# A nanobody on the helix and strand face of a FeoA-like domain

The nanobody covers a surface where a helix, bearing charged and hydrophobic side chains, lies beside an exposed β-strand. The target is a ferrous iron transporter FeoA-like domain-containing protein from Bacillota.

Target: MPLTMASPGKEVKVVDIRDCGDIRRRLLDMGLVNGTAVRVISRNASSLLIGVNHTRLVLDFGLAYRILVQ

Starting nanobody: QVQLQESGGGLVQPGGSLRLSCAASGRISSDNYMSWFRQAPGKEREFVATAVPGYSIEFYADSVQGRFTVSRDNAKNTVYLQMNSLKPEDTAVYYCAITRSPRRADSALYWGQGTQVTVSS

The two are predicted to dock like this:
Amino acid sequence: MPLTMASPGKEVKVVDIRDCGDIRRRLLDMGLVNGTAVRVISRNASSLLIGVNHTRLVLDFGLAYRILVQ
Amino acid sequence: QVQLQESGGGLVQPGGSLRLSCAASGRISSDNYMSWFRQAPGKEREFVATAVPGYSIEFYADSVQGRFTVSRDNAKNTVYLQMNSLKPEDTAVYYCAITRSPRRADSALYWGQGTQVTVSS
Repeated sequence: MPLTMASPGKEVKVVDIRDCGDIRRRLLDMGLVNGTAVRVISRNASSLLIGVNHTRLVLDFGLAYRILVQ
Repeated sequence: QVQLQESGGGLVQPGGSLRLSCAASGRISSDNYMSWFRQAPGKEREFVATAVPGYSIEFYADSVQGRFTVSRDNAKNTVYLQMNSLKPEDTAVYYCAITRSPRRADSALYWGQGTQVTVSS
């Protein structure tokens, strides 16, 4: 499912990134590789705050939608 | 060659705010990142924040999320770190870097000289 549909506070794992361009590379640089555990912390009007390892990542919804989790 | 110049450091009371700037001279590859690091006395240099050019992506260390905001002005080739709700634990020399990996100090191609931030009552 898209990361935007994950329940807040629940740990999910990255399955894929639906983009074959530069944004995929950027997200991989930030540790969003397949099998990485992520947790949705909060949402605001336009973006998603997620926990990844010992860091926080702020993504707009259009980018977060491209991250598939299970 | 790229030169980095940080500014905006200083002494501030707990709960206060500072805004750091890092101006870059020269060309920066679009494949690189402009990242902030900090080093407290007797500690290793640690990652603070990165802005990703061209995308609405902000990447933060857990210890600063919600208090610090990273941003970039591409026209001025400058990155900013807005630091709010400062704590004594934030006392460090803050460094700007151009890196190949957003959070890895050992991937840095260029370092600024650093700017001292001191949070004390």

CDR1 and CDR2 meet the target's helix from Asp22 to Met30, while CDR2 and the following framework pair with the target's backbone between His54 and Val58. Numbering is sequential along each chain, not an antibody scheme. All structures and outcomes here are computed predictions, not assay results. Each mutant is compared with its parent, the best design so far.

## The charged face of the helix

The first mutant is Y33H+Y55I. Binder Tyr33 lies against target Arg26, Asp29 and Met30, hydrogen-bonding to Asp29; binder Tyr55 covers target Asp22, Ile23 and Arg26, hydrogen-bonding to Asp22. I'd call the pair a heavy loser for predicted binding. No reliable complex emerges, perhaps because both tyrosine rings and their hydroxyls go at once.

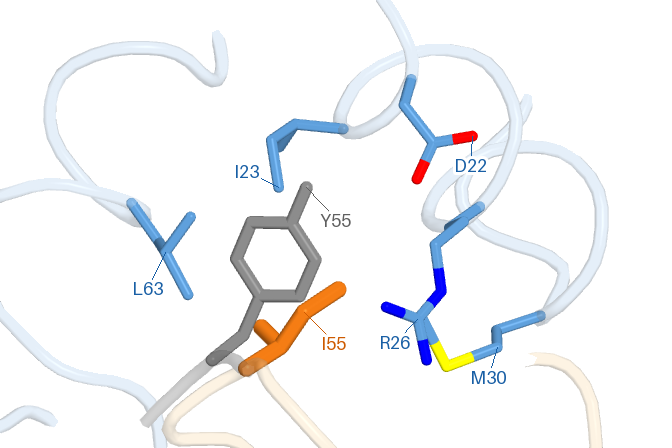
Y55I beside target Asp22, Ile23 and Arg26, with the old side chain gray, the new one orange and target residues blue. In every panel, a dashed line is a polar contact in that particular model; only those that persist from model to model count as bonds in the text.

In D31N+V52A, binder Asp31 starts out salt-bridged to target Arg25, and binder Val52 rests on target Arg26. According to the structural model, binding decreases sharply. The nanobody cannot be placed with confidence, so lost charge and lost bulk are both suspects.

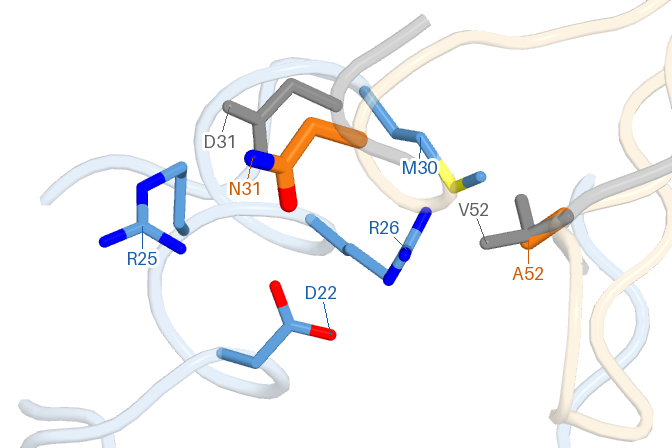
D31N+V52A near target Asp22, Arg25 and Arg26.

Y33K+F59S changes binder Tyr33, on the helix, and Phe59, which touches target Met30, Thr55 and Leu57. The predicted outcome is a steep decline, with no dependable pose. Presumably serine leaves hydrophobic surface uncovered, and lysine sits poorly near the target's arginines.

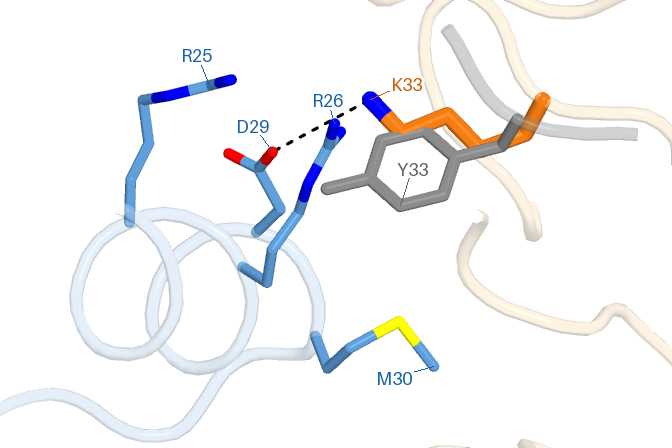
Y33K near target Arg25, Arg26 and Asp29.

## CDR2 between helix and strand

P53T+F59L replaces binder Pro53, which only grazes target Arg26, and Phe59, which spans helix and strand. Relative to the parent, it is likely to benefit binding greatly, and it becomes the new parent. Binder Thr53 makes no lasting contact, while binder Leu59 keeps phenylalanine's partners. Elsewhere, binder Tyr33 gains a hydrogen bond to target Arg26, and binder Tyr55 reaches target Leu63. The loop may settle better, though neither replacement can be credited alone.

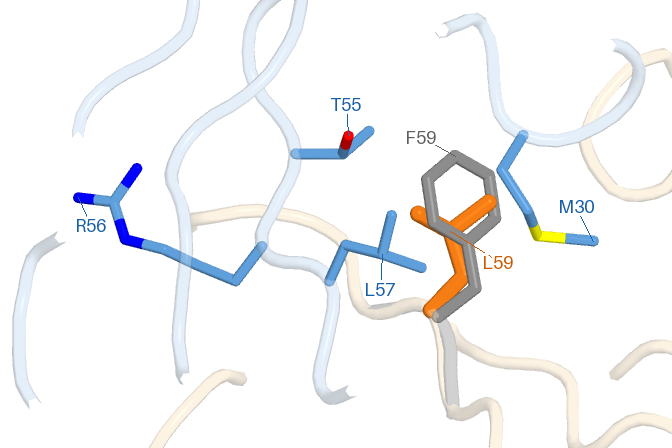
F59L against target Met30, Thr55 and Leu57.

Next is S56Y+I57M. Binder Ser56 lies against target Asp60, bonded backbone to backbone, and binder Ile57 touches target Met30, Leu59 and Leu63. I'd call this a winner for predicted binding, and both replacements carry forward. The tyrosine keeps the backbone bond and adds target Ser47 and Val58; the methionine adds target Arg26 and Leu27. Both plausibly bury more surface, the ring along the strands and the flexible chain beside the helix.

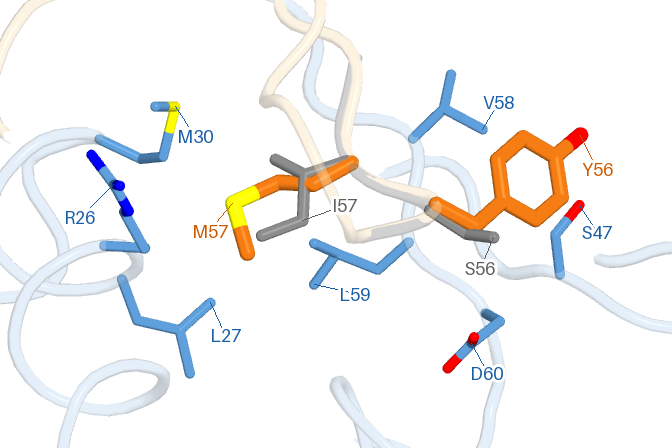
S56Y+I57M among target Arg26, Leu27, Ser47, Val58 and Asp60.

E58P+L59V alters binder Glu58, whose backbone pairs with target Val58, and binder Leu59, on target Met30, Thr55 and Leu57. In the model, binding falls steeply, and no convincing pose remains. Proline lacks an amide hydrogen and probably disrupts the strand pairing; valine may also be too short.

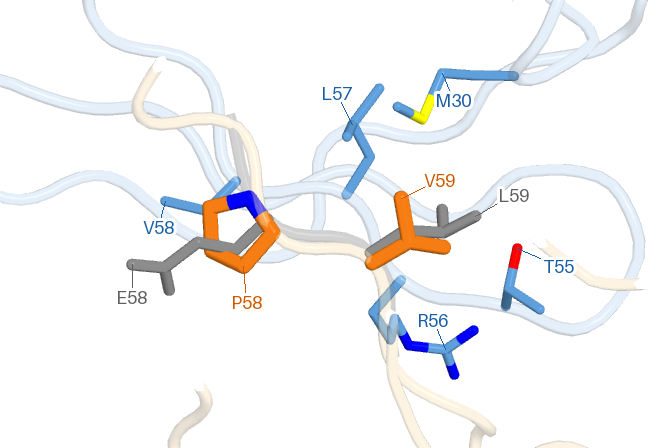
E58P+L59V beside target Met30, Thr55, Leu57 and Val58.

## Across the helix and the strand edge

Y33R+E58M changes binder Tyr33, now hydrogen-bonded to target Arg26 and Asp29, and the binder's strand-pairing Glu58. The computed outcome is a decline. The arginine forms a salt bridge with target Asp29 but loses target Met30 and brings positive charge close to target Arg26, probably a poor trade. The methionine keeps the backbone bond and leans on target Val58, which binder Tyr56 no longer touches.

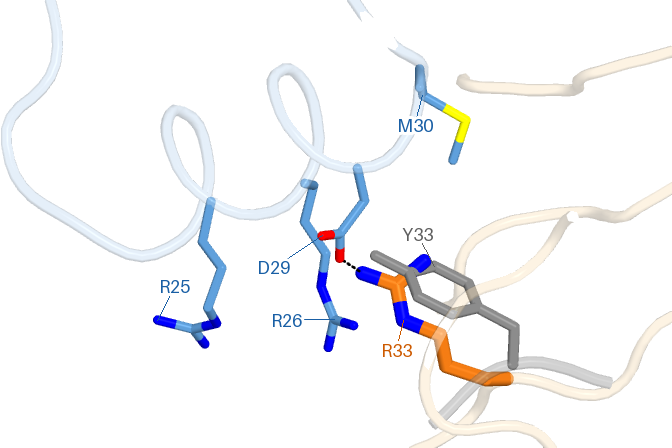
Y33R among target Arg26, Asp29 and Met30.

Y33T+M57L replaces the same helix-bound tyrosine and binder Met57, which contacts target Arg26, Leu27, Met30, Leu59 and Leu63. It is likely to be strongly detrimental to binding. Threonine seems too short to hold the helix, making no steady contact, and binder Tyr55 loses its packing against target Asp22. The new leucine trades target Arg26 and Leu59 for target Leu57.

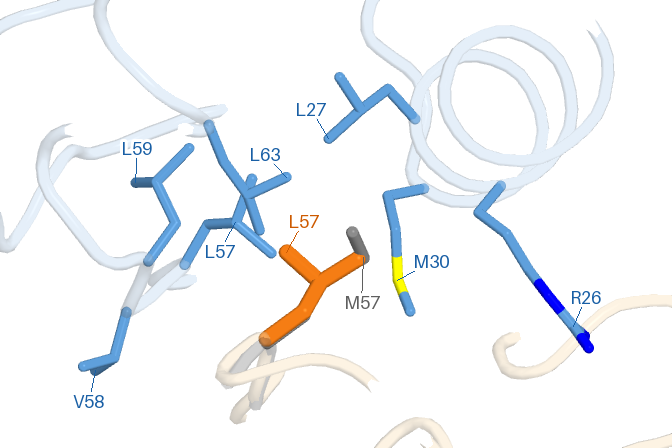
M57L near target Leu27, Met30, Leu57 and Leu63.

M57W+E58I takes binder Met57, between helix and strand, and Glu58, paired with target Val58. I'd call it a loser for predicted binding, by a wide margin. The backbone bond survives, and tryptophan reaches target Ile23 but leaves target Met30. Binder Tyr33 loses target Arg26 and binder Tyr55 loses target Leu63, suggesting that the bulky indole displaces its neighbours.

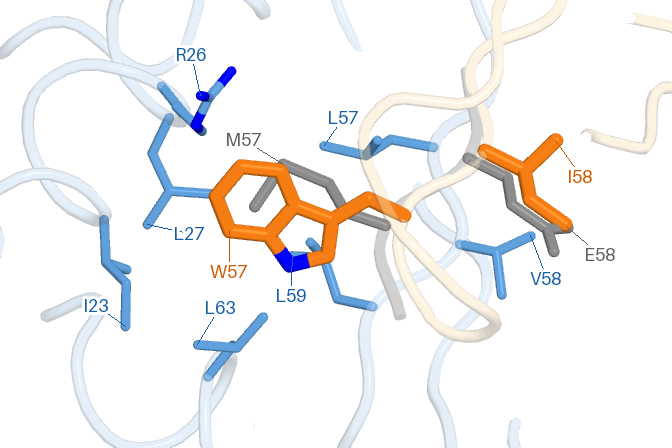
M57W+E58I beside target Ile23, Arg26, Leu27 and Val58.

In Y56W+L59I, binder Tyr56 starts on target Ser47, Val58 and Asp60, and binder Leu59 on target Met30, Thr55 and Leu57. The model has binding dropping substantially. Tryptophan holds target Asp60 but exchanges target Ser47 and Val58 for Ser46, while isoleucine loses target Leu57. Shape seems to matter here beyond hydrophobicity.

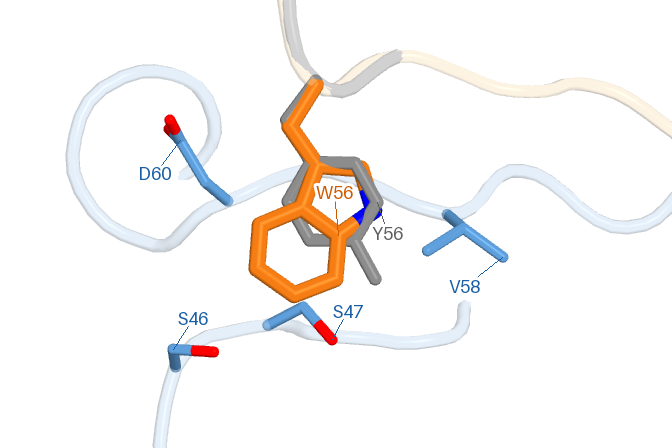
Y56W near target Ser46, Ser47, Val58 and Asp60.

## Around the target's Met30

M57L+R103L changes binder Met57, in its hydrophobic groove, and CDR3's Arg103, which hydrogen-bonds to the backbone of target Met30. The predicted outcome is essentially no change, so the parent stays. Binder Leu57 packs as it did in Y33T+M57L, and binder Leu103 merely brushes target Thr55. Unless the two effects cancel, leucine is tolerated at 57, which points to Y33T as the main cause of that earlier loss.

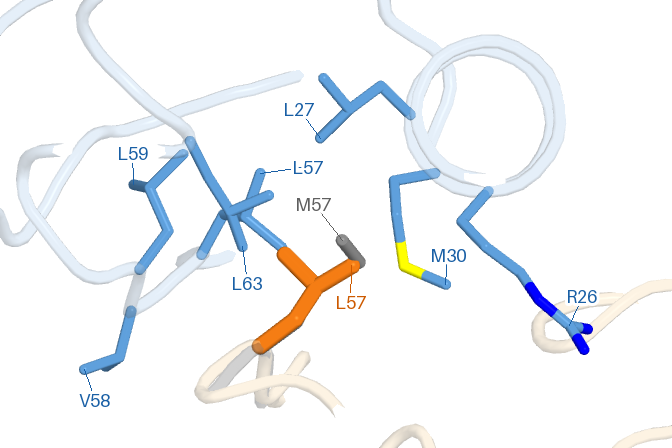
M57L among target Leu27, Met30, Leu57 and Leu63.

D31Y+M57Y replaces binder Asp31, the partner of target Arg25, and the groove-filling Met57. Against the parent, it is expected to be very harmful to binding. No trustworthy pose results; as with tryptophan, a ring at 57 may not fit, though the change at 31 could contribute.

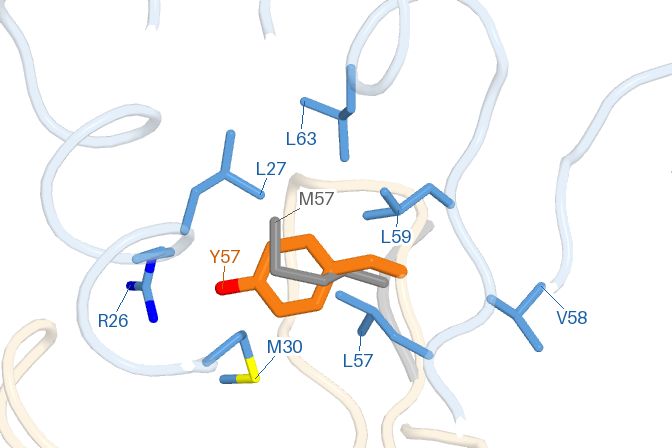
M57Y near target Arg26, Leu27, Met30 and Leu63.

Y33F+L59A alters binder Tyr33 and Leu59, which both touch target Met30. I'd call this a big loser in predicted affinity. Phenylalanine still lies on target Arg26 and Asp29, but loses the hydrogen bonds and target Met30. Alanine scarcely reaches the target, and a new hydrogen bond from binder Arg103 to target Thr55 apparently cannot compensate.

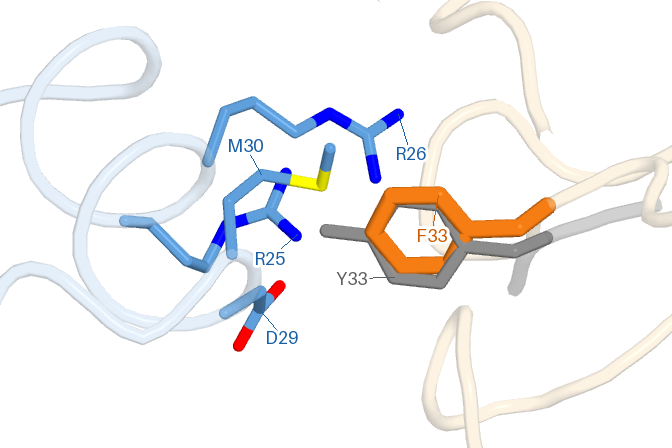
Y33F against target Arg26, Asp29 and Met30.

## CDR1 and the CDR2 strand

In N32R+Y33R, binder Asn32 initially just skims target Arg26, while binder Tyr33 bonds to target Arg26 and Asp29. According to the model, binding decreases greatly. Binder Arg32 finds no stable partner. Binder Arg33 pairs with target Asp29 but sits near target Arg25 and Arg26, and binder Asp31 loses its salt bridge. Charge repulsion is the likely explanation.

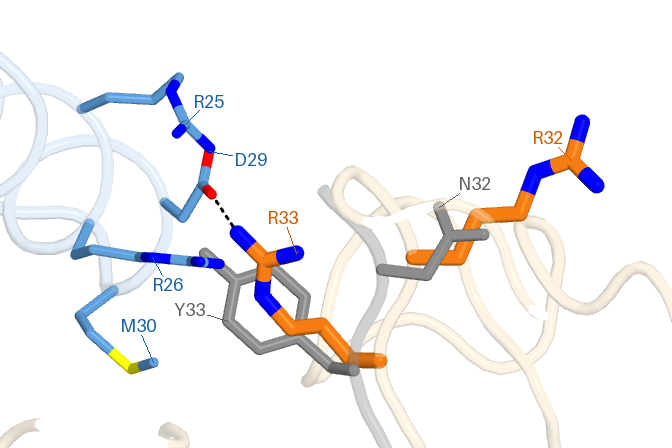
N32R+Y33R near target Arg25, Arg26 and Asp29.

M57I+L59F restores the starting residues in place of binder Met57 and Leu59, both in contact with target Met30. The computed outcome is a large decline. Isoleucine misses target Arg26 and Leu27, phenylalanine keeps leucine's partners, and binder Tyr55 leaves target Leu63. This suggests that binder Met57, Leu59 or both contributed to the earlier gains.

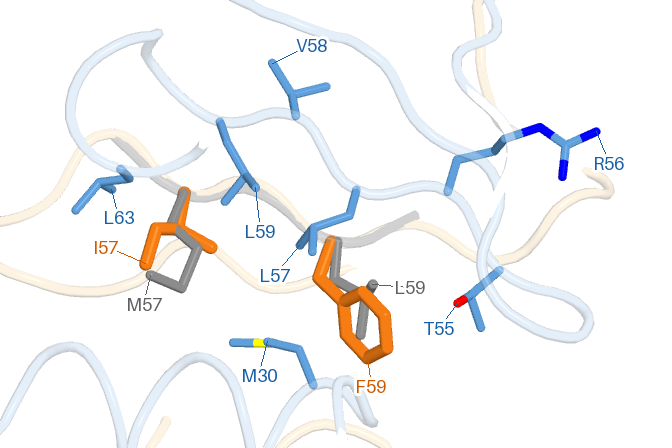
M57I+L59F beside target Met30, Thr55, Leu57 and Leu63.

N32L+E58L replaces binder Asn32, at the fringe of target Arg26, and binder Glu58, backbone-bonded to target Val58. It is likely to benefit binding, and it becomes the parent. Binder Leu32 stays peripheral, while binder Leu58 keeps the bond and packs against target Val58. Binder Val52 gains target Met30, although binder Asp31 loses its salt bridge. Added hydrophobic contact may explain the gain, but neither replacement is tested alone.

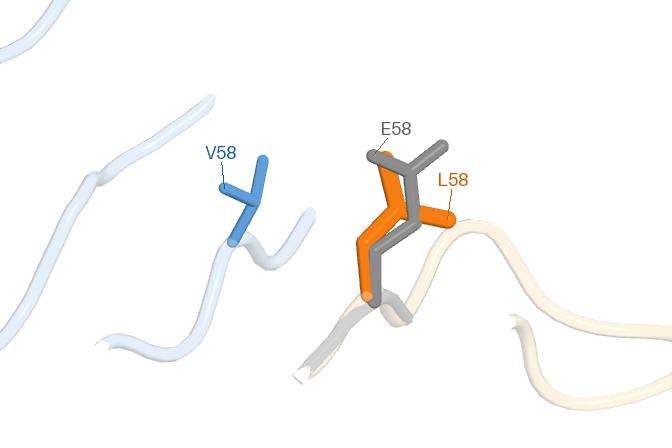
E58L against target Val58.

## The interface as a whole

The best design is N32L+P53T+S56Y+I57M+E58L+F59L, predicted to bind far better than the start, with a confidently modelled interface.

Final nanobody: QVQLQESGGGLVQPGGSLRLSCAASGRISSDLYMSWFRQAPGKEREFVATAVTGYYMLLYADSVQGRFTVSRDNAKNTVYLQMNSLKPEDTAVYYCAITRSPRRADSALYWGQGTQVTVSS

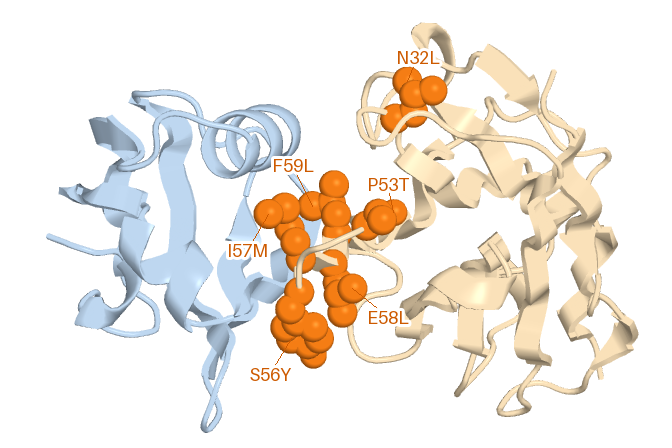
The final complex, with the target pale blue, the binder pale orange and side chains that differ from the start as orange spheres.

On the target's helix, the predictions favor tyrosines at binder positions 33 and 55, combining ring packing with hydrogen bonds. Between helix and strand, they favor methionine at 57, with leucine apparently tolerated, and leucine at 59. Along the strand, they favor tyrosine at 56 and leucine at 58, adding packing over intact backbone pairing that continues through binder Tyr60 and Asp62, neither of which is varied. The salt bridge from binder Asp31 appears dispensable.

Because replacements come in pairs, the cautions are inferences: avoid positive or short side chains at binder position 33, aromatics at 57, tryptophan at 56, proline at 58, and small or β-branched residues at 59.